Editing a minibinder against a bacterial ferredoxin domain

The target, a bacterial (2Fe-2S) ferredoxin domain-containing protein: MARPYQKLVFVCVHGRTCPLQGSLDTCDALRQLVTLAGLRDRIRIVKSGCLAQCGHGPMVAIEPDGAWYCGVTEADAERLFEGPILNDSPLTELLYQPASSGKNVLPPDRWPIPPL

The starting binder: SPLRAFLAKVKELIKSAGGRKKLKRFLIKFFIKVIEKNIDSPKIRKKLIREARRDVKKVLKHPAKGPAGQKRLLQLIKKLVKKETNKIINA

The two are predicted to dock like this:
């Protein structure tokens, strides 16, 4: 039925690893791009809690598209915006292929930043 | 990319002789367009446009002598875009 937004773009900013991998900068860059394009009433960039894919971040999920992206840095934000967000054109080099349904948490010793 | 086109034009105007006046007009025109795309309230538009004009003038007081000065001014303009866009987001 009617939706307030055409797309929700979830950026994981609260998990153990995504904030340390720069997810807040990615989120800020995407919000800037949406605003500069005048699309704030159609596309919502959402600061998300942990998406249970720790170690693979920064994680970005686009709904209703159903596409997830991993390792999305601030430098990647423009490509993510222009491709999958605006034009439904996948950013294939960052498409996330989860090893299993549900949680996909790398062991802490494989995290890019040591656990606390 | 609209942001890449914007930054390319800013870089051109920073380097050009007499480009400081053109850069001021370009930045103000850019921010007016972005504000009008995102804000329907005439009262809020007037406030944000007034602040954008002031902030552009303040940033453009910085000297841009030589390549290092031009690079610094470009970085200040990038920060300015983030600042004005955040005001829109929080309006």
């Amino acid at each position: 039925m009617a939706r307030p937004y055409q797309k929700l773009v979830f950026v994981c900013v609260h998990g153990r690893t995504c904030p340390l991998q720069g997810s807040l900068d990615t989120c800020d860059a995407l919000r800037q791009l949406v605003t500069l394009a005048g699309l704030r009433d159609r596309i919502r960039i959402v600061k998300s809690g942990c998406l249970a894919q720790c170690g693979h971040g920064p994680m970005v999920a686009i709904e209703p598209d159903g596409a997830w992206y991993c390792g999305v840095t601030e430098a990647d934000a423009e490509r993510l915006f222009e491709g999958p967000i605006l034009n439904d054109s996948p950013l294939t080099e960052l498409l996330y292929q989860p090893a299993s349904s549900g949680k996909n948490v790398l062991p802490p010793d494989r995290w890019p930043i040591p656990p606390l | 990319s609209p942001l890449r086109a914007f930054l390319a034009k800013v870089k051109e105007l920073i380097k050009s002789a007499g480009g400081r006046k053109k850069l001021k007009r370009f930045l103000i025109k850019f921010f007016i367009k972005v504000i009008e795309k995102n804000i329907d309230s005439p009262k809020i538009r007037k406030k944000l446009i007034r602040e954008a004009r002031r902030d552009v003038k303040k940033v453009l007081k910085h000297p841009a002598k030589g390549p290092a000065g031009q690079k610094r001014l470009l970085q200040l303009i990038k920060k300015l875009v983030k600042k004005e866009t955040n005001k829109i987001i929080n309006a």

The site runs along the target's R31 to A37 helix and the following loop, with G38 and R40, and takes in the nearby helical glutamates E74, E78 and E82. Every structure and binding outcome here is a computed prediction, not a measurement.

Residues belong to the binder unless marked as the target's. Each variant is compared with the current lead, initially the starting binder.

F30, in helix 2, rests against target L36, and N86, in helix 4, hydrogen-bonds to target Q32. Is F30H with N86L predicted to be a favourable change?

Result: No, strongly unfavourable, with no reliable pose. Histidine is a more polar neighbour for leucine, and L86 has no side-chain hydrogen bond to offer; either could matter.

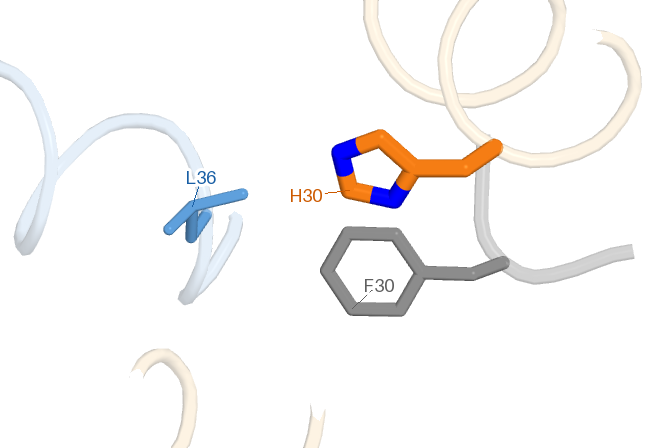
F30H beside target L36, with the old side chain gray, the new one orange and target residues blue. Dashes in these pictures mark polar contacts in a single prediction; the description keeps to bonds found in a majority of the models.

L3, in helix 1, touches target L33. In helix 4, T85 hydrogen-bonds to target Q32, I89 meets target R31 and R40, and both lie against target T35. Is the L3A, T85L, I89L variant a predicted improvement?

Result: No, a large step backward, without a trustworthy pose. Alanine may be too small at 3, or leucine too large at 85.

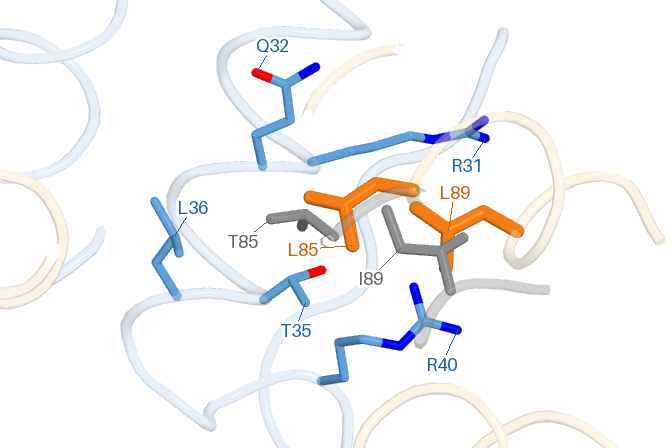
I89L and T85L with target R31, Q32, T35, L36 and R40.

R4 forms a salt bridge with target E78, K82 grazes target Q32, and I89 covers target R31 and T35. Are R4Y, K82L and I89V together expected to harm or help?

Result: Very harmful; the placement becomes uncertain. Losing positive charge near the target's glutamates may contribute, as may shortening 89.

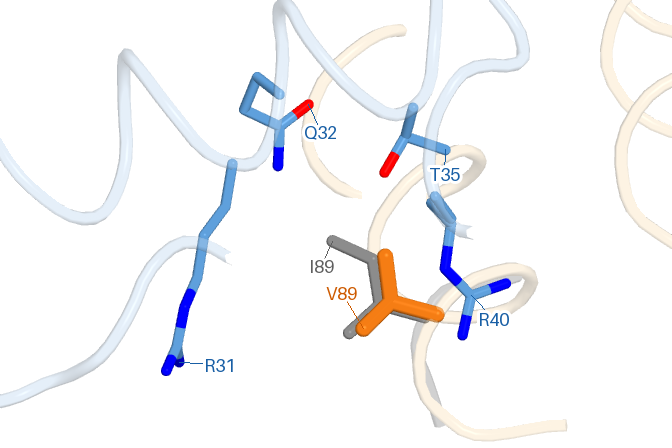
I89V on the earlier pose, with target R31, Q32, T35 and R40.

V81, in helix 4, touches target L36, while I89 sits by target R31 and R40. Is V81Y with I89D favourable in the prediction?

Result: No, highly unfavourable, and no dependable pose emerges. Tyrosine may crowd the leucine, while aspartate gives up nonpolar packing despite the nearby arginines.

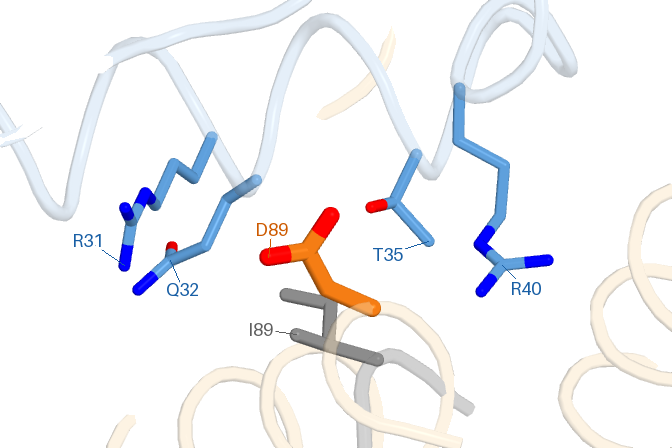
I89D with target R31, Q32, T35 and R40.

R4 pairs with target E78, and N38, in helix 2, hydrogen-bonds to the backbone of target T35. Does the R4Y, N38Q variant improve predicted binding?

Result: No, it is a step backward, with the pose unresolved. Glutamine keeps the amide, but its extra length may spoil the backbone bond; the salt bridge is also removed.

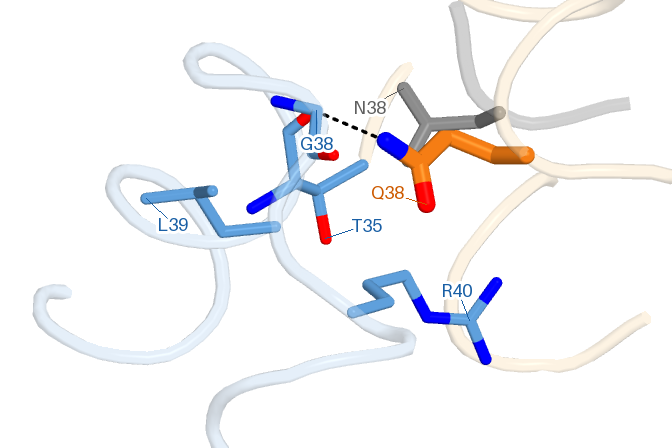
N38Q with target T35, G38, L39 and R40.

S1, at the binder's tip, hydrogen-bonds to target E78, the partner of R4. Is S1Y with R4H predicted to be harmful or helpful?

Result: Neither; it is roughly neutral, and the lead stays. Y1 only brushes target L36, H4 grazes target E82, and L3 leaves target L33. The original links to target E78 therefore seem dispensable.

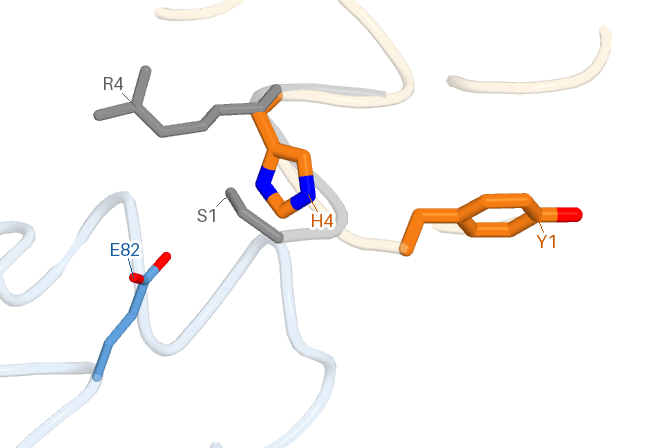
S1Y and R4H near target E82, with the old binder laid onto the new pose.

S1 bonds to target E78, and N38 to the target's T35 backbone. Is S1N with N38Y expected to be favourable?

Result: No, unfavourable, with no convincing pose. As with glutamine, a larger residue at 38 may fit poorly against the end of the target helix.

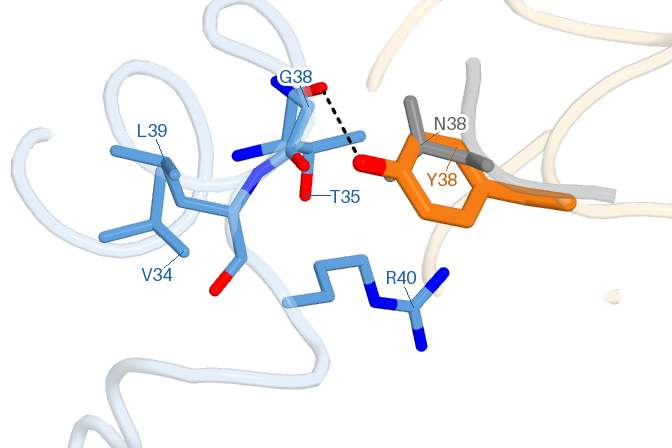
N38Y with target V34, T35, G38, L39 and R40.

V34, in helix 2, lies against target L36, and T85 meets target Q32 and T35. Is the V34I, T85M variant a modelled improvement?

Result: No, a major setback, lacking a reliable pose. Both edits add bulk against the target helix and may hold the binder away.

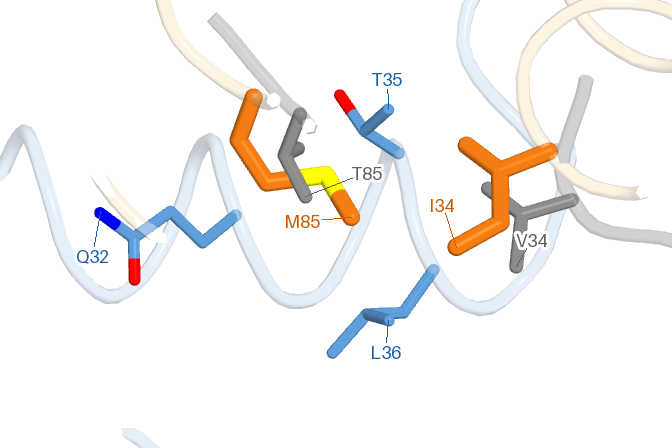
T85M and V34I with target Q32, T35 and L36.

L3 touches target L33, and T85 hydrogen-bonds to target Q32. Does L3F with T85A harm or help the predicted complex?

Result: It helps, and this becomes the current lead. F3 meets target L36, and A85 nestles against target Q32 and L36. N38 gains hydrogen bonding to target R40, while S1 loses its bond to target E78 and I88 its backbone bond to target R40. A small residue at 85 may let the helices approach, though the edits share the credit.

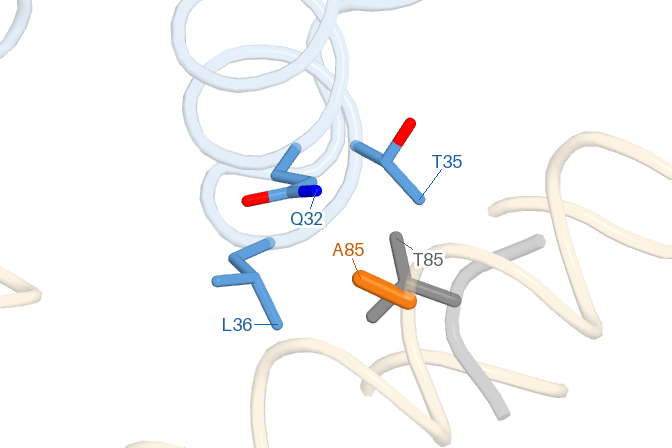
T85A with target Q32, T35 and L36.

F3 contacts target L36, K37 in helix 2 touches target G38, and I89 spans target R31, Q32 and T35. Are F3V, K37T and I89Y predicted to be favourable together?

Result: No, unfavourable. V3 makes only glancing contact, while T37 still touches target G38. Y89 bonds to target R40 and the target's I45 backbone but leaves target Q32 and T35, and N38 loses a bond to target R40. The new bonds apparently fail to offset these losses.

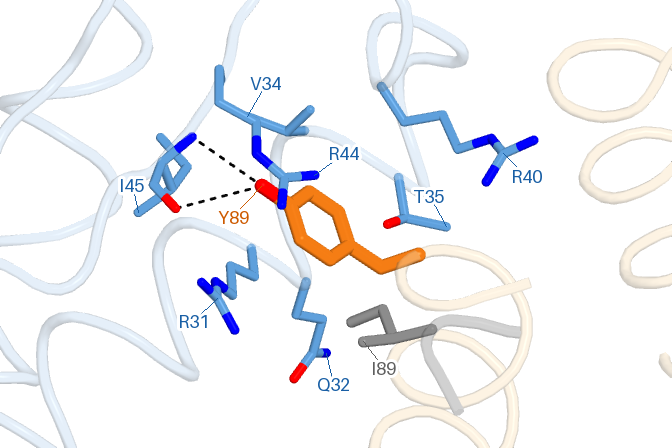
I89Y with target R31, Q32, T35, R40 and I45.

S1 now bonds to target E82, K82 pairs with target E74, and N86 bonds to target Q32. Is the S1D, K82N, N86K variant expected to beat the current lead?

Result: No, it falls far behind, with no settled pose. Aspartate may repel the target's glutamates, and the other edits disturb established polar pairings.

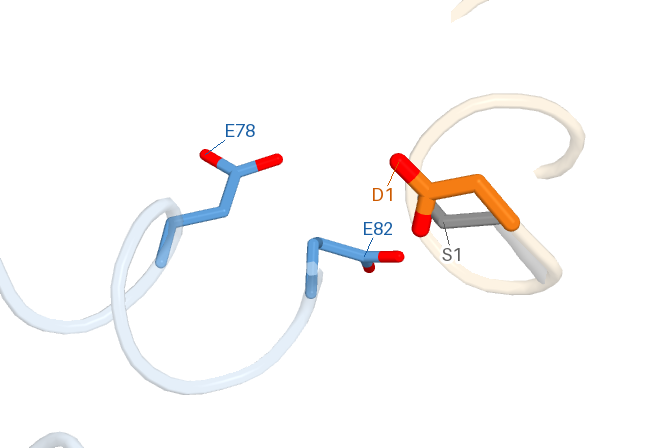
S1D on the earlier pose, with target E78 and E82.

K37 touches target G38, and I88, in helix 4, leans on target T35. Is K37E with I88E harmful or helpful in the model?

Result: Very harmful, leaving the pose in doubt. Glutamate at 88 probably packs poorly, and at 37 it may be repelled by target D41.

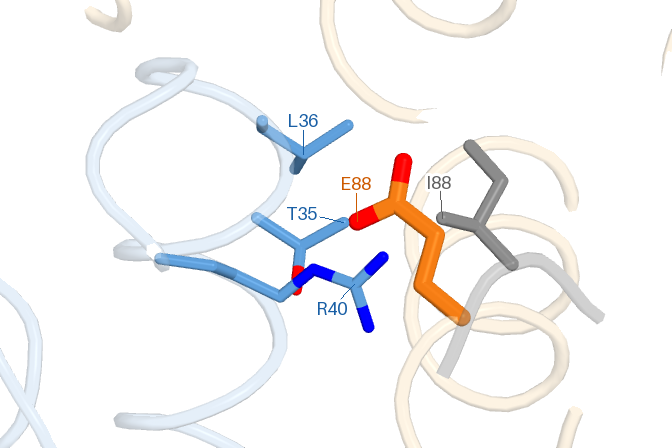
I88E on the earlier pose, with target T35, L36 and R40.

V34 meets target L36, K37 target G38, and I89 target R31, Q32 and T35. Is combining V34I, K37E and I89V predicted to be favourable?

Result: No, strongly unfavourable, without a credible pose. Each edit has appeared in another losing combination, so the cause remains unclear.

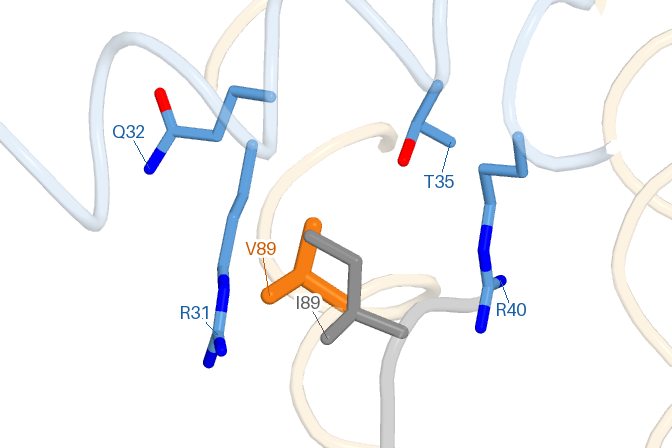
I89V with target R31, Q32, T35 and R40.

F3 rests on target L36, R4 pairs with target E78, and loop residue I39 skims target R40. Is the F3V, R4N, I39A variant a predicted improvement?

Result: No, a step backward. V3 touches target L33 instead, N4 scarcely reaches the glutamates, and A39 makes no lasting contact. N38 loses its bonding to target R40, which may explain part of the drop.

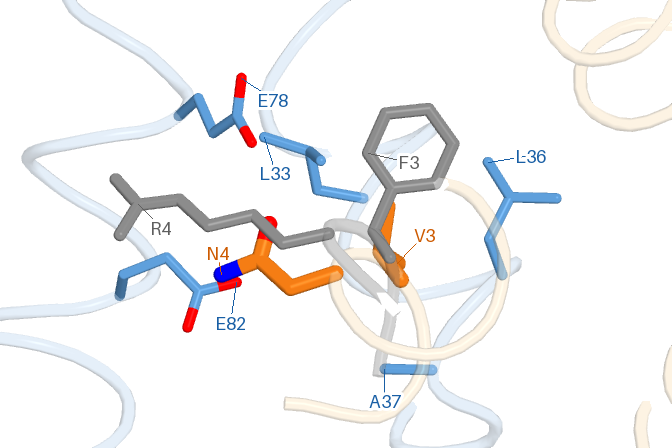
F3V and R4N with target L33, L36, E78 and E82.

S1 bonds to target E82, F3 contacts target L36, and K82 meets target Q32 and E74. Are S1N, F3R and K82Q expected to harm or help?

Result: They do great harm, and no firm pose is found. Arginine probably suits the leucine patch poorly, and Q82 cannot form a salt bridge.

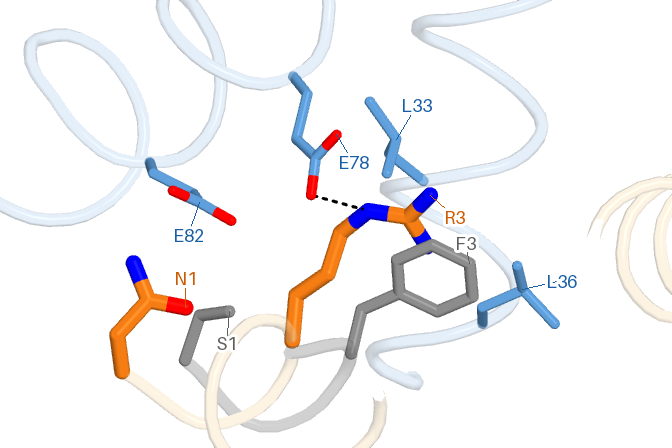
F3R and S1N with target L33, L36, E78 and E82.

A5, in helix 1, and L27, in helix 2, make no lasting target contact; V81 touches target L36. Are A5E, L27M and V81A favourable in the prediction?

Result: Yes, favourable, and all carry forward. E5 and M27 remain outside the interface, and A81 still touches target L36. P2 gains target A37 and A85 gains target T35, while F30 leaves target L36 and N38 loses its backbone bond to target R40. Less bulk at 81 may allow closer seating, but indirect effects from the other edits are possible.

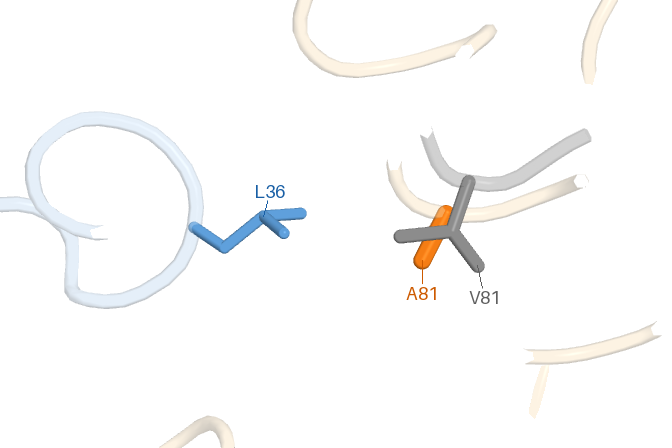
V81A beside target L36.

S1 bonds to target E82, F3 now covers target L33 and L36, and K78, in helix 4, has no steady partner. Does the S1P, F3L, K78R variant improve predicted binding?

Result: Yes, an improvement, and it takes the lead. P1 lies against target E82, L3 keeps both leucine contacts, and R78 forms a salt bridge with target E78. N38 bonds to target R40 through side chain and backbone, although A81 leaves target L36 and K82 parts from target E74. Arginine's longer reach plausibly contributes, but is not tested alone.

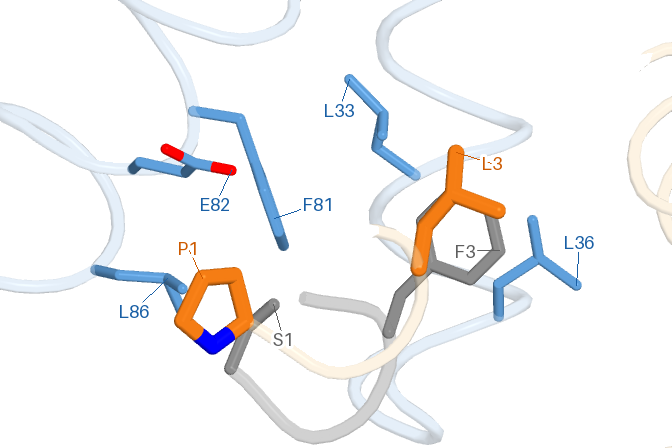
F3L and S1P with target L33, L36, F81, E82 and L86.

V10 and K15, in helix 1, have no regular contact with the target. Is V10A with K15Q predicted to be harmful or helpful?

Result: Neither; it is about level, and is not kept. The new residues also stay clear of the target, which probably explains the indifference.

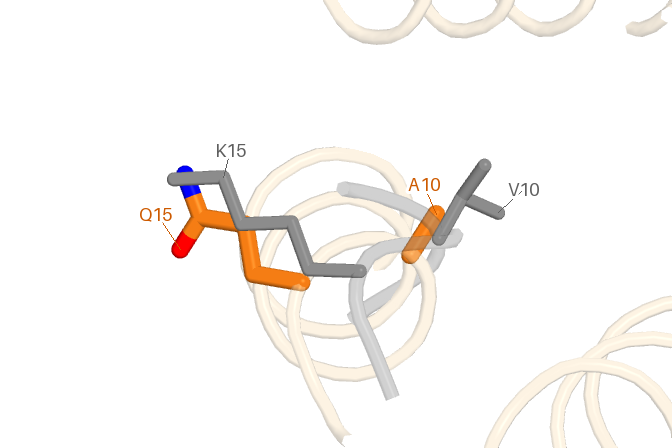
V10A and K15Q, with no target residue close enough to draw.

The best design is the current lead, carrying S1P, A5E, L27M, K78R, V81A and T85A. It is predicted to bind far better than the start, with a confidently modelled interface.

Its sequence: PPLREFLAKVKELIKSAGGRKKLKRFMIKFFIKVIEKNIDSPKIRKKLIREARRDVKKVLKHPAKGPAGQKRLLQLIRKLAKKEANKIINA

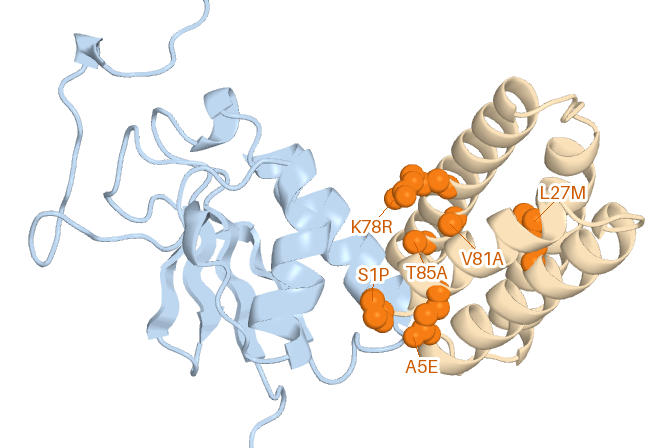
The final complex, with the target pale blue, the binder pale orange and side chains changed from the start as orange spheres.

What does this target want? Since edits always come in groups, the preferences are inferences. The predictions favour close nonpolar packing on the target's Q32 to L36 stretch: alanine at binder positions 81 and 85, leucine or phenylalanine at 3, valine at 34, and isoleucine at 88 and 89. They favour asparagine at 38, bonding to the target's T35 backbone and R40, and at 86, bonding to target Q32. The best design also keeps lysine at 37 and 82, and pairs R78 with target E78 and R4 with target E82, though histidine at 4 is tolerated in one variant.

The predictions argue against bulk at 81 and 85, larger residues at 34 and 38, small or charged residues at 3, replacing I89, and acidic residues at 1, 37 and 88.